# Fitting a minibinder to a bacterial UBC core domain

A phenylalanine on a loop marked this binding site, flanked by a glutamate and a glycine, with a tryptophan-bearing helix nearby. The target was a UBC core domain-containing protein from Betaproteobacteria, and the binder was a helical miniprotein of 70 residues.

Target sequence: MACSFTRPPPTLAQRAAELRALPFEGAQLKFFSGRSLHYRFHIAPSEFGRLYECELRLTPDTYSPEMYVLSPDLKVLAGDSPLPHVYPSKRAGTRLCLWLPKEREWQSQMSLTDTYIAWTSEWLWYFENWLATGMWEGGGEHPQTREKRWGSRK

Starting binder sequence: NPSNYFITEAILKSMGRLGRRILKAMGLPVDDPEVKATLEKLGKAKTPEEASKYGRELLRLYDEWVAKNQ

Predicted structure:
């Protein structure tokens, strides 16, 4: 509450309505205790790219949404290379690092369509470029600093 | 499935910066003469509007190529 400027963030119901308006056939949206929302969907960053199964999670326990790629297994695709731009996670799938405060910051008043959904498609496009070339076009820091970011949890 | 695509302006601009080799590895039929010509125009684009135009032309050319090669 104290971190909101003047407008309240969208309610969970408003978030669900936004996600249901997306054109992803076969997407599934589930509420948990009326406080959490999981949105599972398939997305491709282009007609030429792979189709990815993803899950967006909105929970009261976290500051921001979380995005996971459930399939294909990105670690398998990367082979011996460490995955760039991911967070460690105990959950199934690969948790994507879609934003950093220095570069572009998510705030709770923002549309998920214009942020997490769009940013996931962009991340997947850059990931496919990286698989082909070894270079990450999307900018941002390499994940080798993950411990420092997680260090605030010491 | 066409309804599962989500193509952003940033992706379109990235297509314009990528070399022909990279786009071929991603499945684009880069040897097609119209695709090659459109890639050259995209590489010379000076504005976001031009980049978007030629990026969308690449997507249309891909659809036509798939239809022709069924």
């Amino acid at each position: 509450m104290a971190c909101s400027f003047t407008r309240p963030p969208p309610t969970l119901a408003q978030r669900a309505a936004e996600l249901r308006a997306l054109p992803f056939e076969g997407a599934q949206l589930k509420f948990f205790s009326g406080r959490s929302l999981h949105y599972r969907f398939h997305i491709a960053p282009s007609e030429f790219g792979r189709l990815y199964e993803c899950e967006l999670r909105l929970t009261p326990d976290t500051y921001s949404p979380e995005m996971y790629v459930l399939s294909p297994d990105l670690k398998v695709l990367a082979g011996d290379s460490p995955l760039p731009h991911v967070y460690p996670s105990k959950r199934a799938g690969t948790r994507l690092c879609l934003w950093l405060p220095k570069e572009r910051e998510w705030q709770s008043q923002m549309s998920l369509t214009d942020t997490y959904i769009a940013w996931t498609s962009e991340w997947l496009w850059y990931f496919e470029n990286w698989l082909a070339t070894g270079m990450w076009e999307g900018g941002g820091e390499h994940p080798q600093t993950r411990e420092k970011r997680w260090g605030s949890r010491k | 499935n066409p309804s599962n695509y989500f193509i952003t302006e940033a992706i379109l601009k990235s297509m314009g910066r990528l070399g022909r080799r990279i786009l071929k590895a991603m499945g684009l039929p880069v040897d097609d003469p119209e695709v090659k010509a459109t890639l050259e125009k995209l590489g010379k684009a000076k504005t976001p509007e031009e980049a978007s135009k030629y990026g969308r032309e690449l997507l249309r050319l891909y659809d036509e190529w798939v239809a022709k090669n069924q």

At the start, the binder's M15, L59 and Y62 gathered around that phenylalanine, the target's F48. Binder helix 1 lay against the target helix carrying E122, W125 and N129, while the binder's N-terminal loop ran alongside target residues H42 to E47.

All structures and outcomes here were computed, and none was measured. Each variant carried one mutation and was compared with the template, meaning the best design up to that point.

## Helix 1 against the target helix

The first mutation, I11V, removed a methyl group from an isoleucine in binder helix 1 that touched the target's P45, S121, E122 and W125. The predicted outcome was a large loss of binding. The variant could not be placed reliably on the target, so its contacts were unknown. This template may have depended on the full reach of isoleucine to bridge the target's loop and helix.

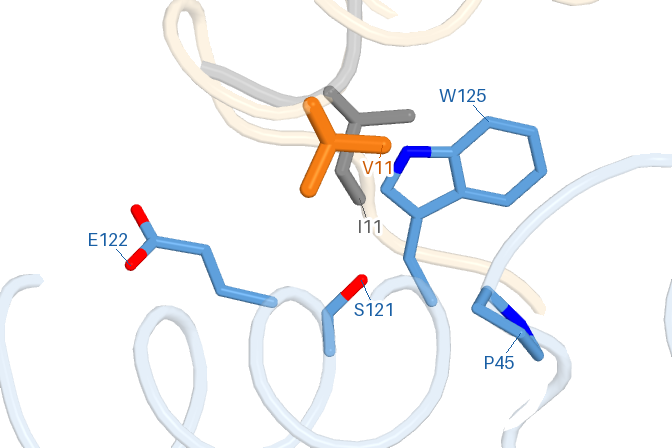
The I11V mutation beside target P45, S121, E122 and W125, with the old side chain in gray, the new one in orange and target residues in blue. Throughout, dashed lines are the polar contacts of just the one model drawn; the text goes by what most predictions agree on, which may be fewer bonds.

I11L kept the size of the same isoleucine but moved its branch point among those four target residues. My read of the prediction was a probable steep drop in affinity. Again no dependable binding arrangement emerged. Since leucine is about as hydrophobic as isoleucine, side-chain shape seemed to matter here.

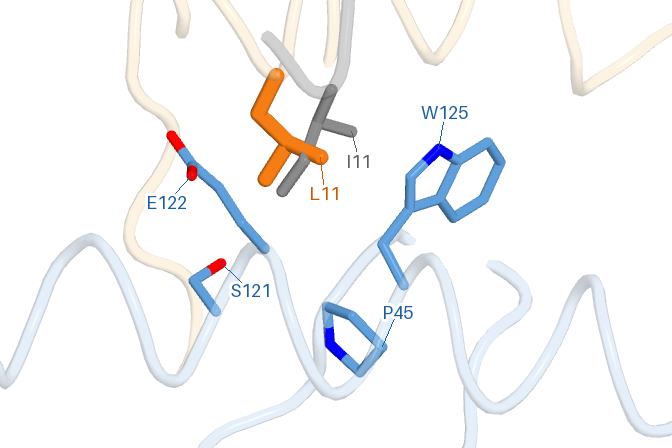
The I11L mutation beside target P45, S121, E122 and W125.

Farther along helix 1, A25I enlarged an alanine that only grazed the target's A132. In the model, this seemed to hurt binding badly, and the binder's position became uncertain. A bulky, branched side chain may not have fitted where the helices approached each other, and isoleucine also favors a helix less than alanine does.

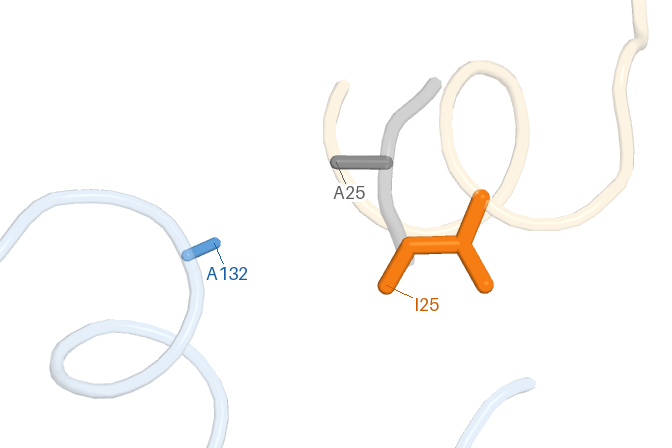
The A25I variant overlaid on the template's pose, near target A132.

## Around the target's F48 loop

Y62F removed the hydroxyl from a tyrosine in binder helix 3 that rested against the target's F48. One would expect this variant to bind much more tightly than the template. The ring still met F48, but the binder shifted, bringing its L23 against target W125 and its M26 against target E128 and N129. A less polar ring may have suited its aromatic neighbor and allowed better seating overall. Y62F was carried forward.

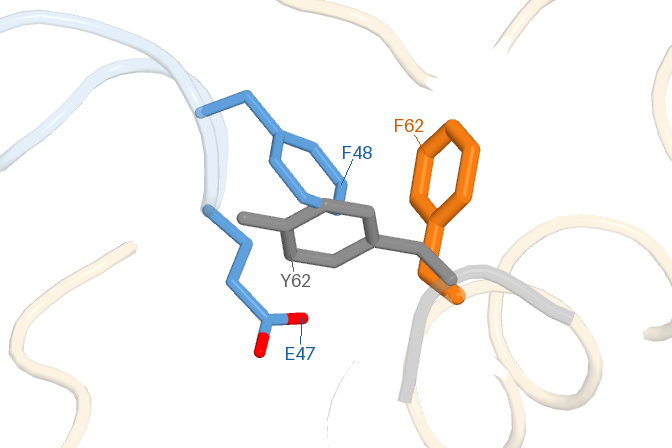
The Y62F mutation near target E47 and F48, with the earlier binder overlaid on the variant's pose.

R56K exchanged one positive side chain for another in helix 3, where the arginine had no consistent contact with the target. The computed result was a large loss of binding. No trustworthy pose was found, and the template's contacts did not explain why.

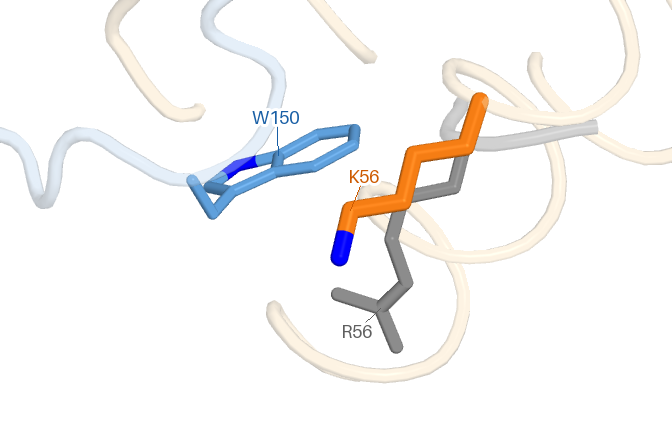
The R56K variant overlaid on the template's pose, with target W150 drawn.

P29V replaced a proline in the loop after binder helix 1, which in this template touched the target's F48. I read the prediction as a likely major loss of affinity. The modelled complex was too uncertain to inspect. Proline restricts the backbone, so it may have held the loop in a shape that valine could not maintain.

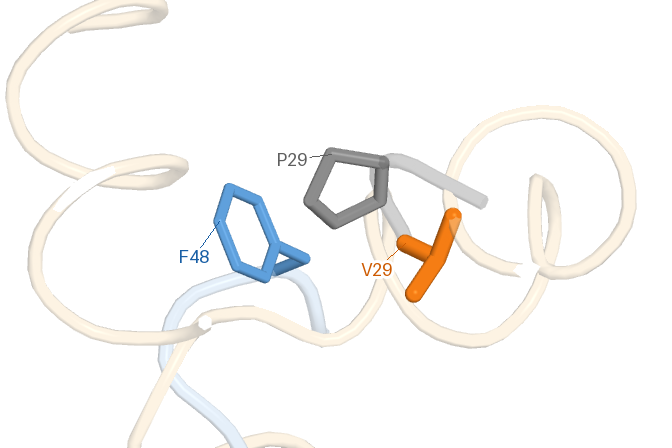
The P29V variant overlaid on the template's pose, beside target F48.

L59R put a long, positive side chain in helix 3, replacing a leucine that had lost steady contact with the target since the start. This appeared to help predicted binding greatly. The arginine lay against target F48 and hydrogen-bonded to the backbone of E47 and G49 on either side. The pose shifted too: binder M15 gained contacts with target S46 and F48, and binder L18 with target Y126. In exchange, binder I7 left target S46, and binder S14 lost its packing against target W125 and its hydrogen bond to target E137. The longer reach to the loop probably contributed to the gain, and L59R joined the template.

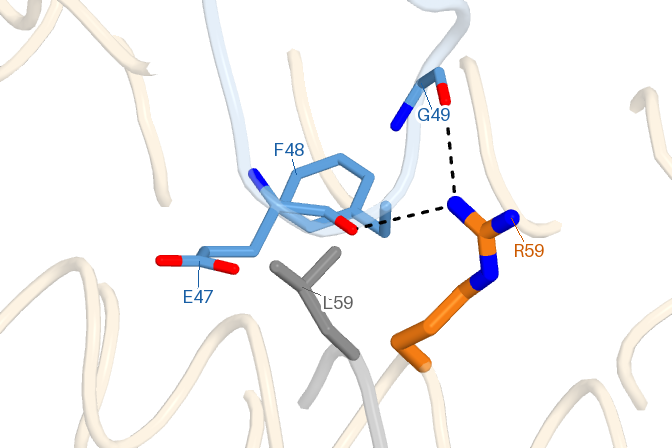
The L59R mutation beside target E47, F48 and G49, with the earlier binder overlaid on the variant's pose.

## The N-terminal loop and the face of helix 1

T8Y changed the threonine just before binder helix 1, which touched the target's A118 and E122 and hydrogen-bonded to the latter. The variant would be expected to bind far more weakly than the template. It had no well-defined position on the target. Tyrosine also carries a hydroxyl, but at the end of a large ring, which probably could neither fit the space nor reproduce the bond.

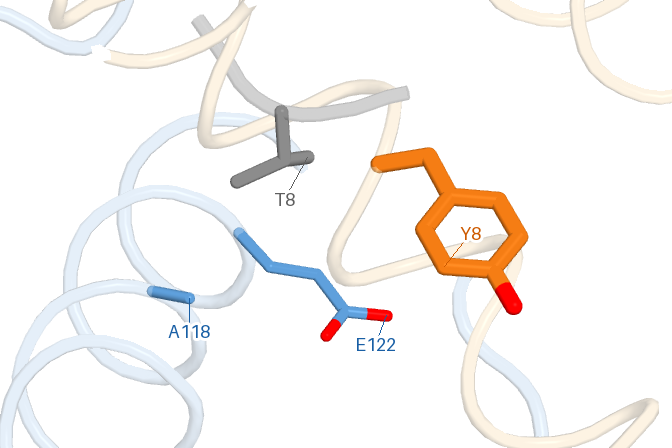
The T8Y mutation beside target A118 and E122.

I11V was then made in the current template, where the isoleucine still touched target P45, S121, E122 and W125. The predicted outcome was no real change in binding. Valine kept only the contacts with E122 and W125, while binder N4 lost its hold on target H42 and binder F6 lost a backbone hydrogen bond to target A44. With Y62F and L59R in place, the interface could perhaps absorb a defect that the starting design could not. The template kept isoleucine.

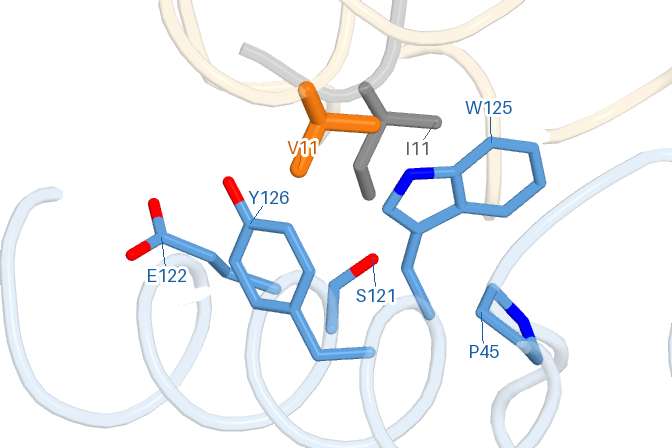
The I11V mutation among target P45, S121, E122, W125 and Y126.

R21N shortened a helix 1 arginine that touched the target's T133 and formed a salt bridge with its E137. My reading of the model was a probable gain in affinity. Asparagine gave up the salt bridge, stayed against T133 and made a hydrogen bond to target N129. A short polar group has less freedom to lose on binding, which may have made this bond worth more than the charge pair. R21N was carried forward.

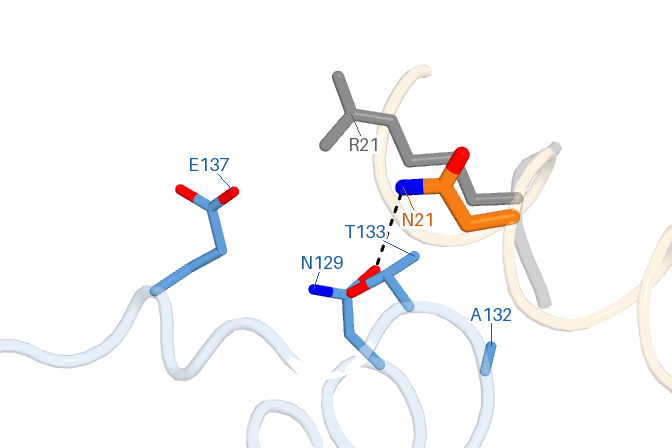
The R21N mutation near target N129, A132, T133 and E137.

In the binder's N-terminal loop, Y5H replaced a tyrosine lying against target A44, S46 and E47. The swap seemed not to matter for computed binding. Histidine lost the contact with A44, kept the other two and added a hydrogen bond to E47, plausibly an even trade. Tyrosine stayed in the template.

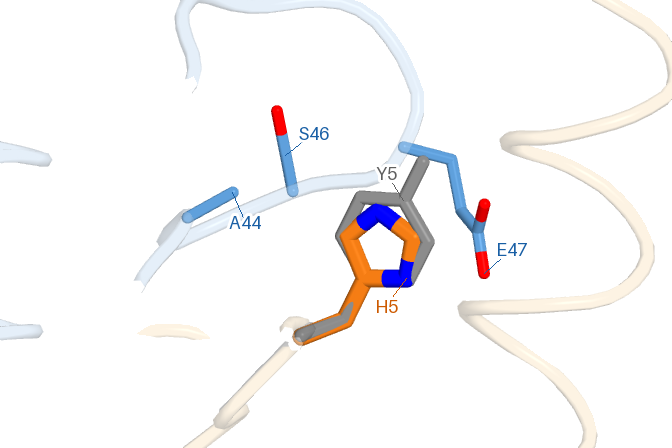
The Y5H mutation beside target A44, S46 and E47.

L18D introduced an acid into helix 1, where leucine nestled among target W125, Y126, N129 and E137. One would expect much weaker binding from this variant than from the template. Of those four residues, aspartate touched only E137, placing two negative charges together. Binder N21 also lost its bond to target N129, and binder S52 its contact with target E47. Lost hydrophobic packing and charge repulsion probably both contributed.

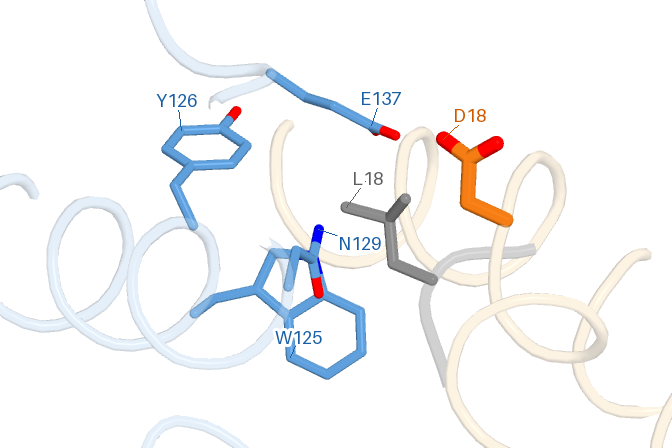
The L18D mutation among target W125, Y126, N129 and E137.

One helical turn earlier, S14N altered a binder serine that hydrogen-bonded to the target's W125. The modelled outcome was essentially unchanged binding. Asparagine bonded to both W125 and Y126 of the target, and binder L58 gained a contact with target F48. The extra bond may only have repaid the cost of taking a larger polar group out of water. Serine was retained.

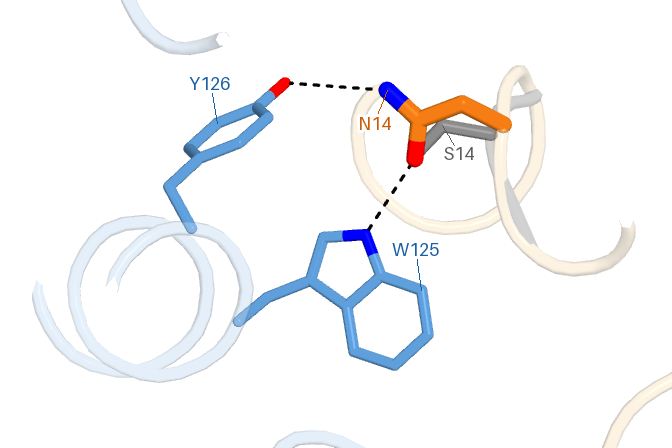
The S14N mutation beside target W125 and Y126.

## Contacts at the target's E47 and N129

R59E reversed the charge of the helix 3 arginine that lay against target F48 and bonded to the backbone of target E47. I took the prediction to mean a probable large fall in affinity. Glutamate made neither contact and sat near the like charge of E47, which also lost its packing with binder S52 and R56. Repulsion likely pushed this part of the helix away from the loop.

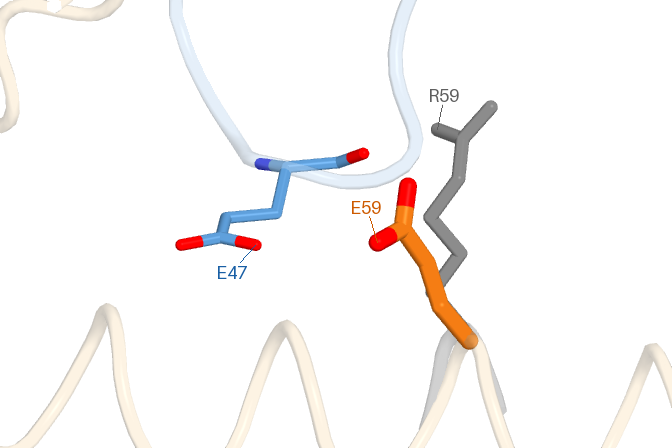
The R59E mutation near target E47, with the earlier binder overlaid on the variant's pose.

R59M replaced the same arginine, with its contacts to target E47 and F48, by a flexible, uncharged side chain. This seemed to make little difference to predicted binding. Methionine still rested on F48 but made no backbone hydrogen bond, suggesting that neither that bond nor a positive charge was essential. Taken with leucine and glutamate, it pointed to a preference for a long, unbranched, non-acidic side chain. The template kept arginine.

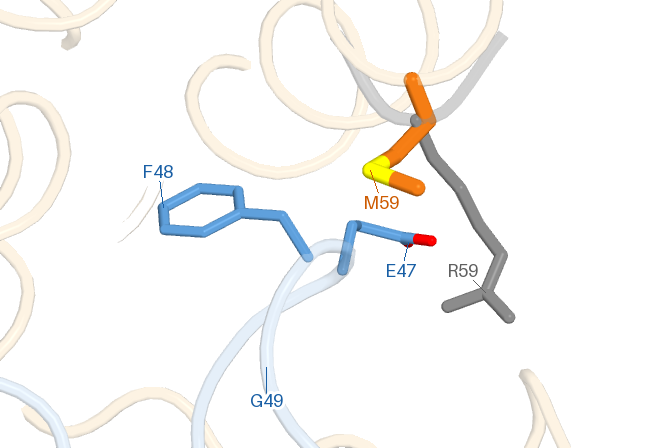
The R59M mutation beside target E47, F48 and G49.

N21Y placed an aromatic ring in helix 1, where asparagine bonded to target N129 and touched target T133. The variant would be expected to bind more weakly than the template. Tyrosine kept the T133 contact but lacked the bond to N129, as arginine had, supporting the inference that this bond gave asparagine its advantage.

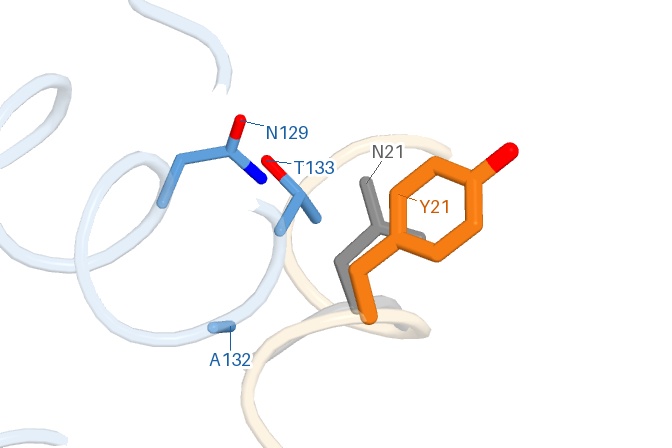
The N21Y mutation near target N129, A132 and T133.

## The whole interface

The best design combined Y62F, L59R and R21N. It was predicted to bind far better than the starting binder, and its interface was modelled with confidence.

Final binder sequence: NPSNYFITEAILKSMGRLGRNILKAMGLPVDDPEVKATLEKLGKAKTPEEASKYGRELRRLFDEWVAKNQ

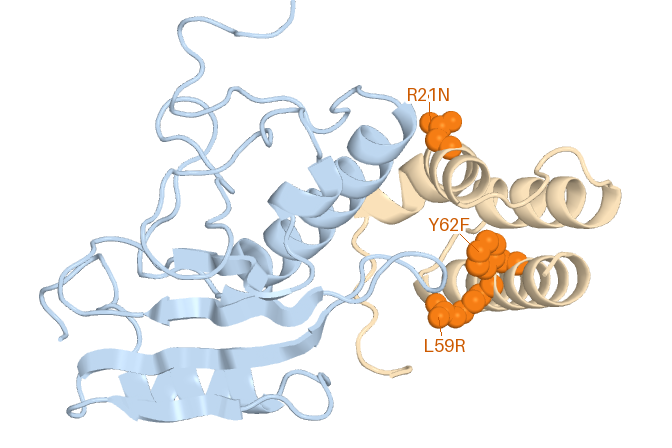
The final complex, with the target in pale blue, the binder in pale orange and side chains that differ from the start as orange spheres.

Against the target helix around W125, the predictions favored hydrophobic binder residues, I11 and L18, bordered by compact hydrogen-bonding ones: T8 for target E122 and N21 for target N129. Valine at binder position 11 was tolerated only in a later template, while positions 5 and 14 each accepted a polar alternative. Binder F6 made broad contacts, including target F24, I43 and I117, but was never varied.

At the target's F48 loop, the predictions favored a long arginine or methionine at binder position 59 and phenylalanine over tyrosine at 62. F62 no longer contacted the target steadily in the final model, so its benefit may have been indirect. They also favored keeping the binder's P29 and R56. The changes to avoid were bulky side chains at binder positions 8, 21 and 25, and acids at 18 and 59, where the target already presented the negative charges of E137 and E47.